Q: A lone tryptophan marks the site on this target, a glutaredoxin domain-containing protein from Bursaphelenchus.

Target: MGNVVNKDVDTPAVLKDVNDYPVVMYTRPSCGYCKLAKEILLEENVLYREKDLNLHKTMHPEDGMKYINGLIYHTRVTTVPQIFICGEFIGGFTELKKLREEGKLWSTIAKCKDQYDRKPVVDVP

Starting minibinder, 87 residues: DEALERLFDALGLSPAERRRVRRILRDLERENEVLRDLRSASGEFYLNFAQFVAAAVRVNRGDERAARRQMRRLVRRNRAFLRRLAQ

Predicted starting complex, target first:
Amino acid sequence: MGNVVNKDVDTPAVLKDVNDYPVVMYTRPSCGYCKLAKEILLEENVLYREKDLNLHKTMHPEDGMKYINGLIYHTRVTTVPQIFICGEFIGGFTELKKLREEGKLWSTIAKCKDQYDRKPVVDVP
Amino acid sequence: DEALERLFDALGLSPAERRRVRRILRDLERENEVLRDLRSASGEFYLNFAQFVAAAVRVNRGDERAARRQMRRLVRRNRAFLRRLAQ
């Protein structure tokens, strides 16, 4: 039960969040590249879960820093946006723009859509 | 409904744009049980969804029919995701 994992870092919570939604984007207020990333996702009709890091820290004063440290520990990146598709960190705006330019944005998202779409077959008699 | 008005204020929507967004939301909810479930289950995600409707209205320069078609496509492409959010 007891683990010696660093208690100042809550990477498990981050991994849960990024695996619960096909697209998750971490942002901060007044982030220009976050705005550009959101524009790409809107234009491509891609829904996403936005996680504003400043708001998260404010709303979770005891655990918020552990969460943010967990994100940074996982991605090794301190800047925003930080974008996850199907639980996998793809990078920020530049990487999202490249996926779109290569025509691979929806095919990347589709890797986990099959997992979600297949589940309804099990819950129907 | 105070949260939706705050969103509209933050987005700078005109009264006409707000009416268009509301009509599209109503039509989409009528057509899609998952969106009615989403409104009940997660007001935050419903507001996120409403932001996409507002964006569609602006992109289509007030052409409400075009914005509605765009949002119908978005709902279809994201149905499994919306269903998960509504639980």

How are the binder's mutations judged?

A: Structures and outcomes alike are computed predictions, with no laboratory measurement. Each design is compared with the parent sequence, the best so far.

Q: Is Asn78 to Phe with Phe81 to Lys expected to enhance or reduce affinity?

A: Expected to reduce it. Asn78 hydrogen-bonds to the target's Asn45 backbone, and Phe81 covers target Tyr21, Pro22 and Leu47. The variant cannot be placed reliably, but phenylalanine cannot make that bond, and lysine probably suits the nonpolar patch poorly.

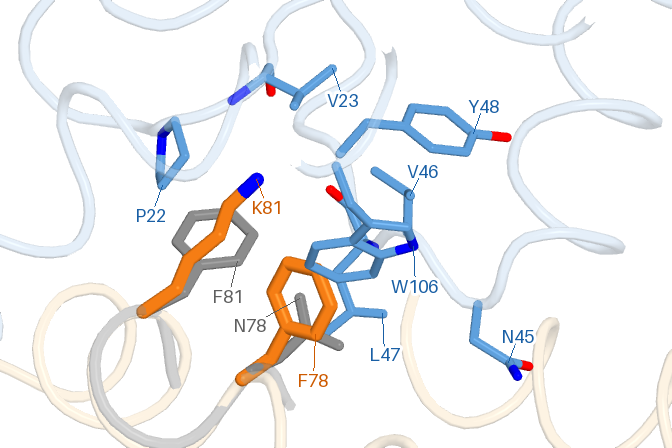
Asn78 to Phe and Phe81 to Lys overlaid on the parent pose, with old side chains gray, new ones orange, and target residues including Pro22, Asn45 and Leu47 blue. Dashes in these pictures mark polar contacts in a single prediction; the discussion ignores those that don't recur across predictions.

Q: Do Phe45 to Ala, Asn78 to Phe and Leu85 to Gly make a weaker or stronger partner?

A: Weaker, by prediction. Its placement is uncertain. Phe45 and Leu85 both rest against target Tyr21, so shrinking them may uncover that ring, while Asn78's amide disappears again.

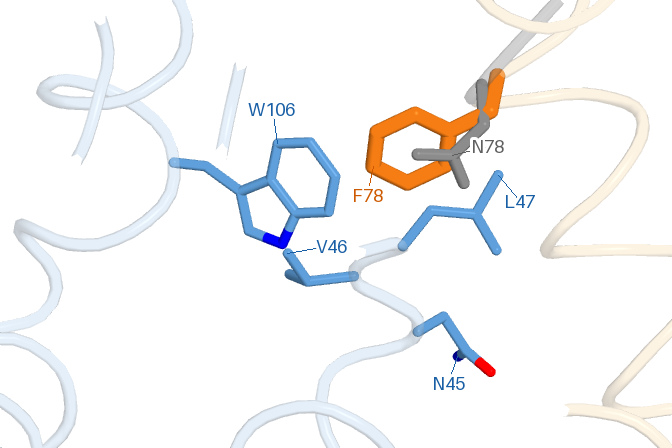
Asn78 to Phe near target Asn45 and Leu47.

Q: Quick check on Phe45 to His with Ala80 to Lys: gain, loss, or wash?

A: A large predicted gain, and both carry forward. His45 gives up contact with target Arg49 but stays against target Tyr21, where its polar ring adds a hydrogen bond. Lys80 reaches the acidic target Asp117, where alanine had no steady contact. Binder Asn48 and Arg84 also gain hydrogen bonds. Either mutation could be responsible.

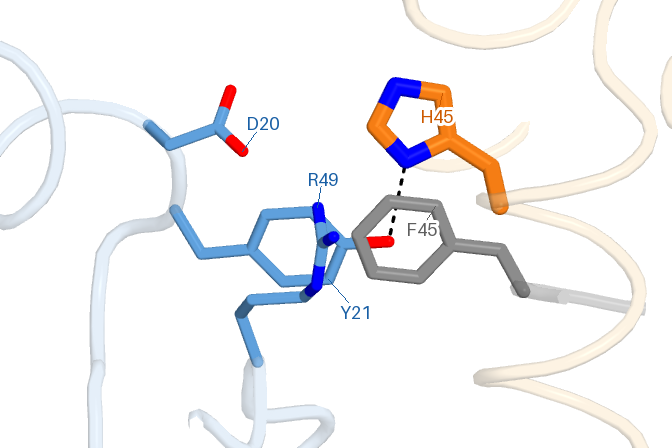
Phe45 to His near target Tyr21 and Arg49.

Q: Should Asn48 to Lys with Ala55 to Trp enhance or reduce affinity?

A: A sharp reduction is expected. Asn48 hydrogen-bonds to the target's Tyr21 and the backbone of its Tyr48 and Glu50. Lysine loses those bonds and brings positive charge beside target Arg49, which probably outweighs Trp55's new contacts along a target helix.

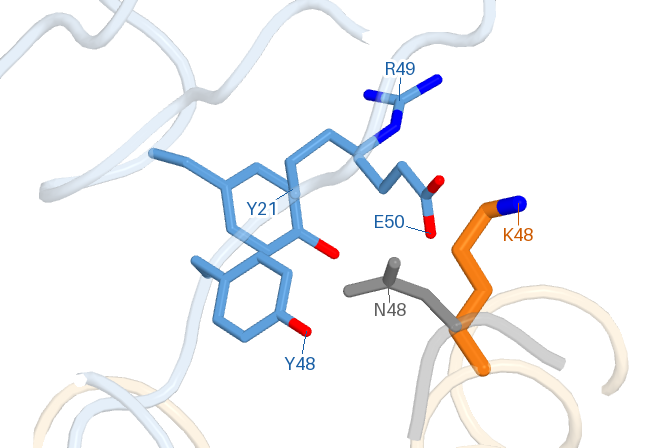
Asn48 to Lys near target Tyr48, Arg49 and Glu50.

Q: Is the variant with Glu44 to Tyr and Asn48 to Ile weaker or stronger?

A: Much weaker, as modelled. Tyr44 trades a salt bridge with target Arg49 for a hydrogen bond. Ile48 still touches the target, but its nonpolar side chain cannot bond to the strand's backbone, a likely cost.

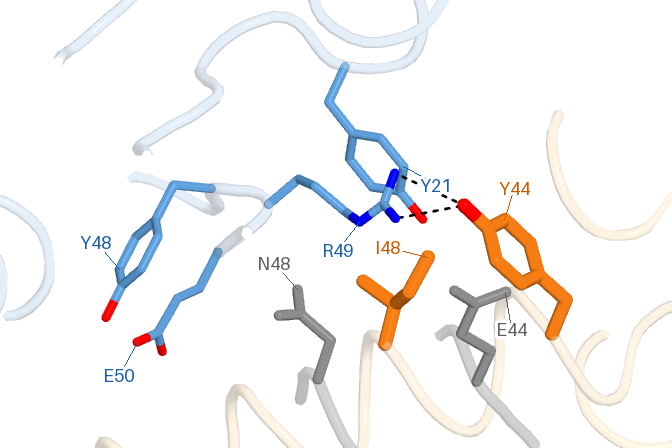
Glu44 to Tyr and Asn48 to Ile near target Tyr21 and Arg49.

Q: Gln70 to Tyr with Arg77 to Leu: gain, loss, or wash?

A: A large predicted loss. Tyr70 keeps contact with target Leu42 and adds a bond to its backbone. However, Leu77 lets go of target Asn45 and Trp106, the lone tryptophan, and binder Asn78 loses its hydrogen bond. Those losses may dominate.

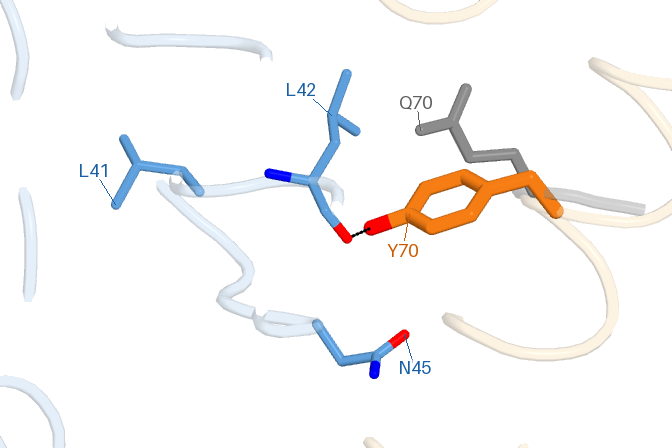
Gln70 to Tyr near target Leu42 and Asn45, with the parent overlaid on the new pose.

Q: Would Arg77 to Thr with Arg84 to Gln enhance or reduce affinity?

A: Expected to reduce it greatly. Thr77 retains its target neighbours, so suspicion falls on Gln84. Arginine there bonds to the backbone of target Gln115, Tyr116 and Arg118, whereas the shorter glutamine only grazes that stretch. Hydrogen bonds to target Tyr21 also vanish.

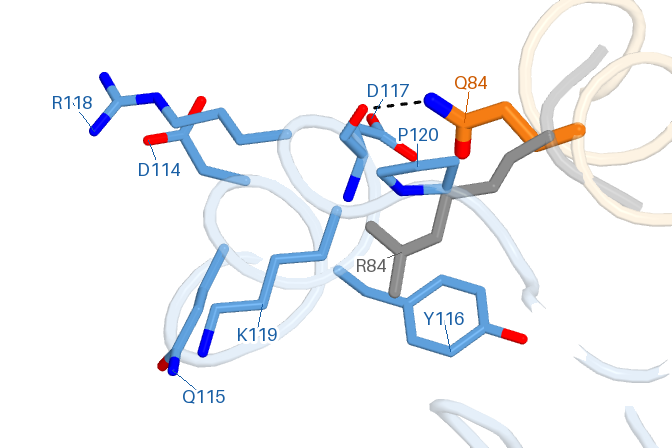
Arg84 to Gln near target Gln115 through Lys119.

Q: Do Glu2 to Arg and Phe52 to His make a weaker or stronger partner?

A: Stronger, the prediction suggests, and both join the parent sequence. His52 preserves the ring's contacts with target Leu42, Leu47 and Tyr48 and adds a bond to that tyrosine's backbone. Arg2 makes no lasting contact, though an indirect contribution is possible.

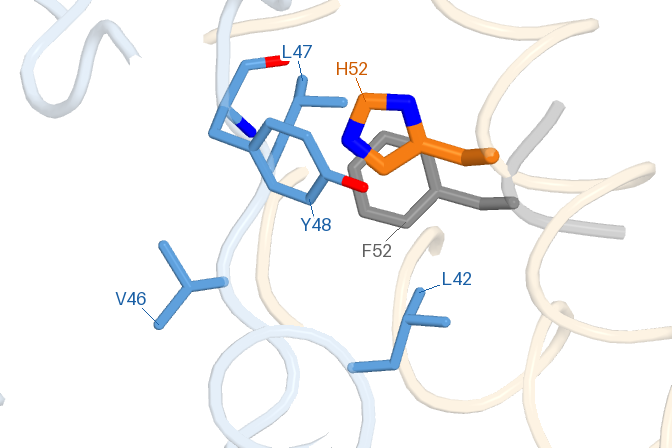
Phe52 to His near target Leu42, Leu47 and Tyr48.

Q: Quick check on His52 to Leu with Ala55 to Arg: gain, loss, or wash?

A: A predicted loss. Leu52 touches only target Tyr48, without the hydrogen bond. Arg55 extends toward target Lys38, where like charges may repel. The two effects cannot be separated.

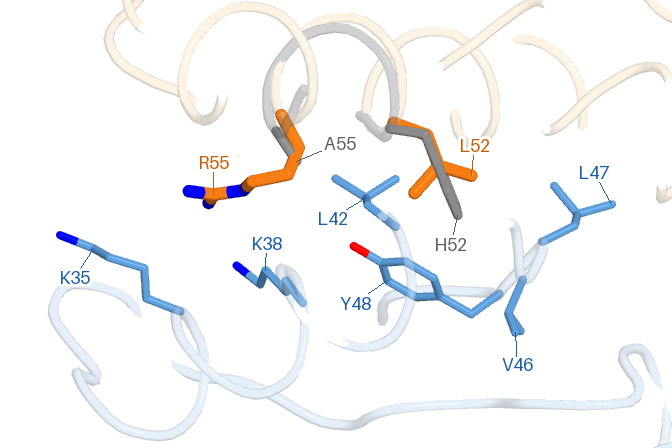
His52 to Leu and Ala55 to Arg near target Lys38 and Tyr48.

Q: Is Asn48 to Arg with Leu85 to Met expected to enhance or reduce affinity?

A: Expected to reduce it sharply. Met85 meets target Tyr21 as leucine does. The likelier cause is Arg48, which forfeits asparagine's hydrogen bonds and sits beside the similarly charged target Arg49. Binder His45 also loses its hold.

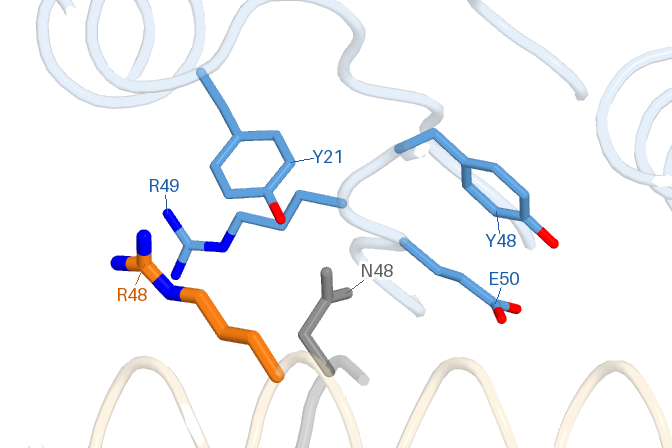
Asn48 to Arg near target Tyr21 and Arg49.

Q: Is the variant with Glu44 to Asp and Phe81 to Arg weaker or stronger?

A: Predicted to be weaker. Asp44 keeps the salt bridge, but Arg81 retains only target Pro22, abandoning target Tyr21, Leu47 and Tyr116. A charged group seems a poor substitute for a ring on this hydrophobic surface.

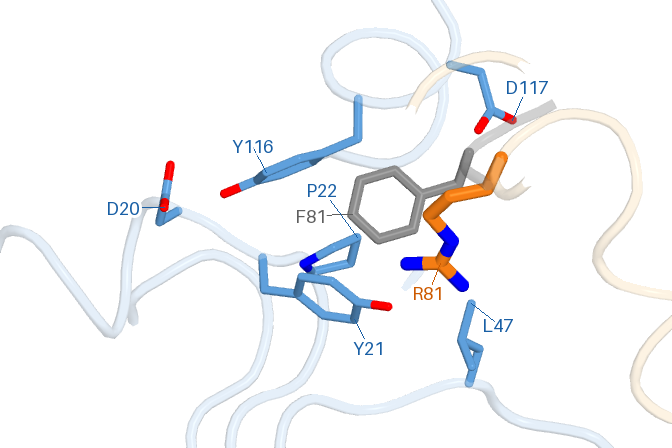
Phe81 to Arg near target Tyr21, Pro22 and Leu47.

Q: His52 to Phe with Gln70 to Ala: gain, loss, or wash?

A: A large computed loss. Phe52 drops the bond to target Tyr48, and neither position now reaches target Leu42. Uncovering that leucine may contribute.

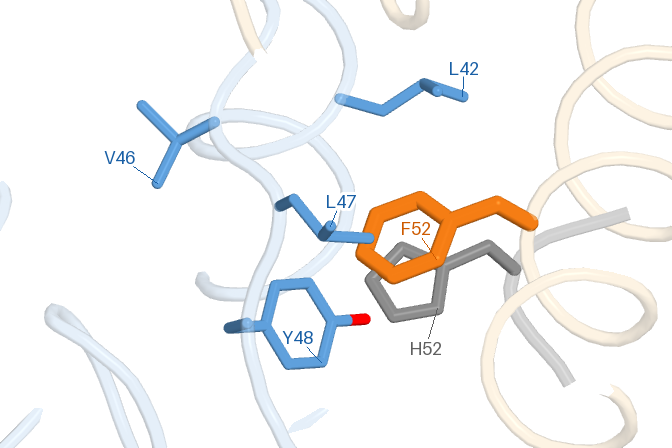
His52 to Phe near target Leu42 and Tyr48.

Q: Should Asn48 to Trp with Asn78 to Leu enhance or reduce affinity?

A: A steep reduction is expected. No dependable arrangement emerges, so the new contacts are unknown. Both asparagines bond to target backbone, a role these larger, greasier residues probably cannot fill.

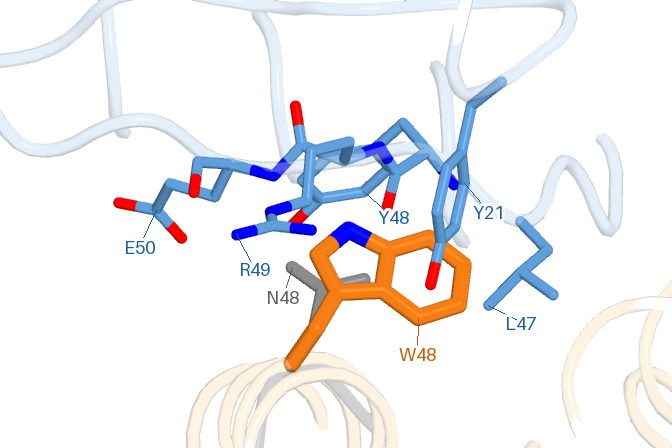
Asn48 to Trp overlaid on the parent pose, near target Tyr48, Arg49 and Glu50.

Q: Do Glu44 to Tyr, Ala56 to Trp and Arg84 to Asn make a weaker or stronger partner?

A: Weaker, as modelled. Tyr44 bonds to target Asp20 and Arg49, Trp56 reaches target Leu42 and Glu43, and Asn84 extends the backbone bonding around target Tyr116. These added contacts do not explain the result, though losing Glu44's salt bridge might.

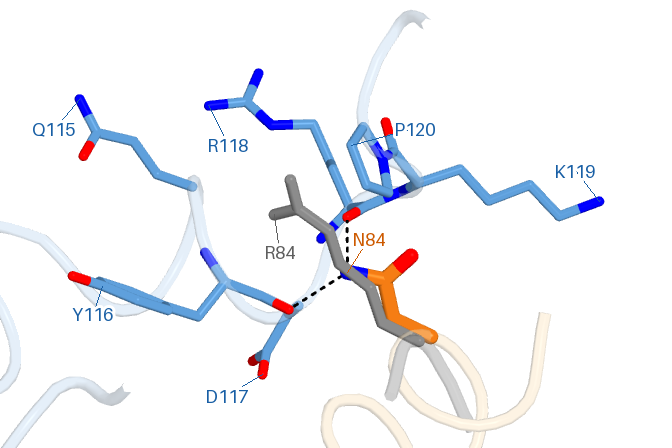
Arg84 to Asn near target Tyr116, Arg118 and Lys119.

Q: Gly43 to Ile, Gln51 to Met and His52 to Ile: gain, loss, or wash?

A: A predicted gain, and all three carry forward. Ile43 stays off the target, and Met51 lies against target Glu50 as glutamine does. Ile52 keeps only target Tyr48, so histidine's hydrogen bond appears dispensable. Binder Val59 and Leu74 gain nonpolar contacts with target Leu42 and Val46, which may help, but the contacts leave the cause unclear.

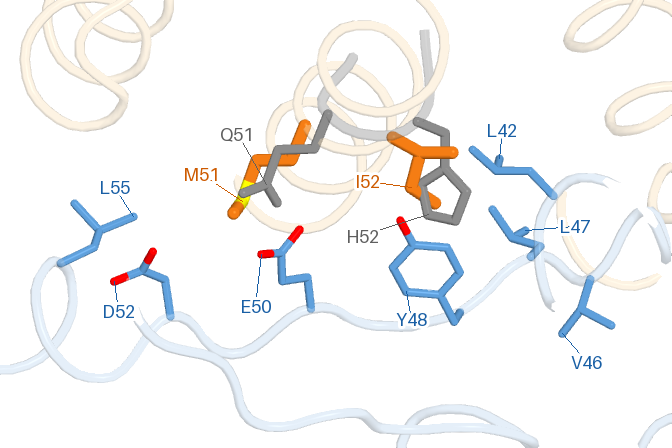
Gln51 to Met and His52 to Ile near target Tyr48 and Glu50.

Q: Would Glu44 to Asp with Met51 to Asn enhance or reduce affinity?

A: Expected to do neither, so the parent sequence stays. Asp44 preserves the salt bridge to target Arg49, and Asn51 replaces packing against target Glu50 with a hydrogen bond, apparently an even trade overall.

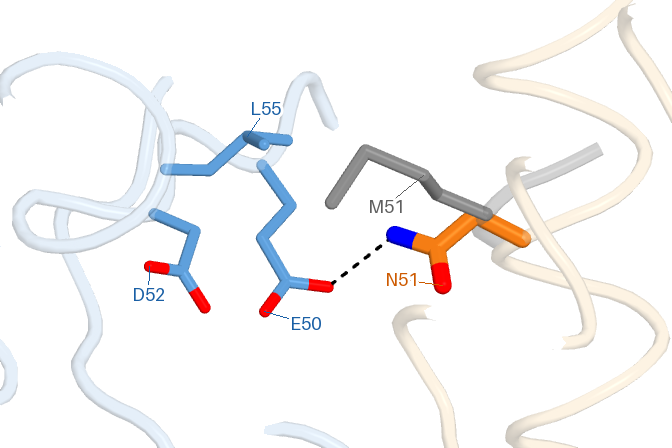
Met51 to Asn near target Glu50, Asp52 and Leu55.

Q: Which design comes out best?

A: The one carrying Glu2 to Arg, Gly43 to Ile, Phe45 to His, Gln51 to Met, Phe52 to Ile and Ala80 to Lys. It is predicted to bind far better than the start, with a confidently modelled interface.

Its sequence: DRALERLFDALGLSPAERRRVRRILRDLERENEVLRDLRSASIEHYLNFAMIVAAAVRVNRGDERAARRQMRRLVRRNRKFLRRLAQ

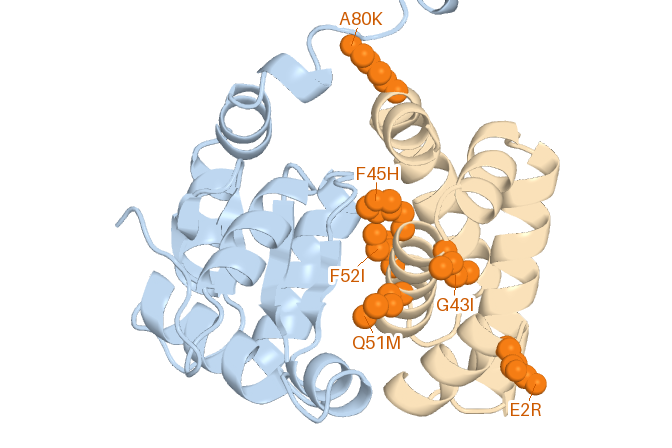
The final complex, with the target pale blue, the binder pale orange and mutated side chains as orange spheres.

Q: What does this target want from a binder?

A: Mutations always come in groups here, so individual preferences are inferences. The predictions favor small amides at binder positions 48 and 78 to bond with target backbone, and an acid at 44 facing target Arg49. They favor hydrophobic cover from binder Leu74, Phe81, Leu82 and Leu85 over target Tyr21, Pro22 and Leu47. Around that core, they favor pairing binder His45 with Lys80 and retaining Gln70, Arg77 and Arg84. Position 51 is tolerant, and 52 accepts histidine or isoleucine.

They disfavor positive charge at binder positions 48, 55 and 81, bulky nonpolar replacements for the two asparagines, and extra contact bought at the cost of the salt bridge.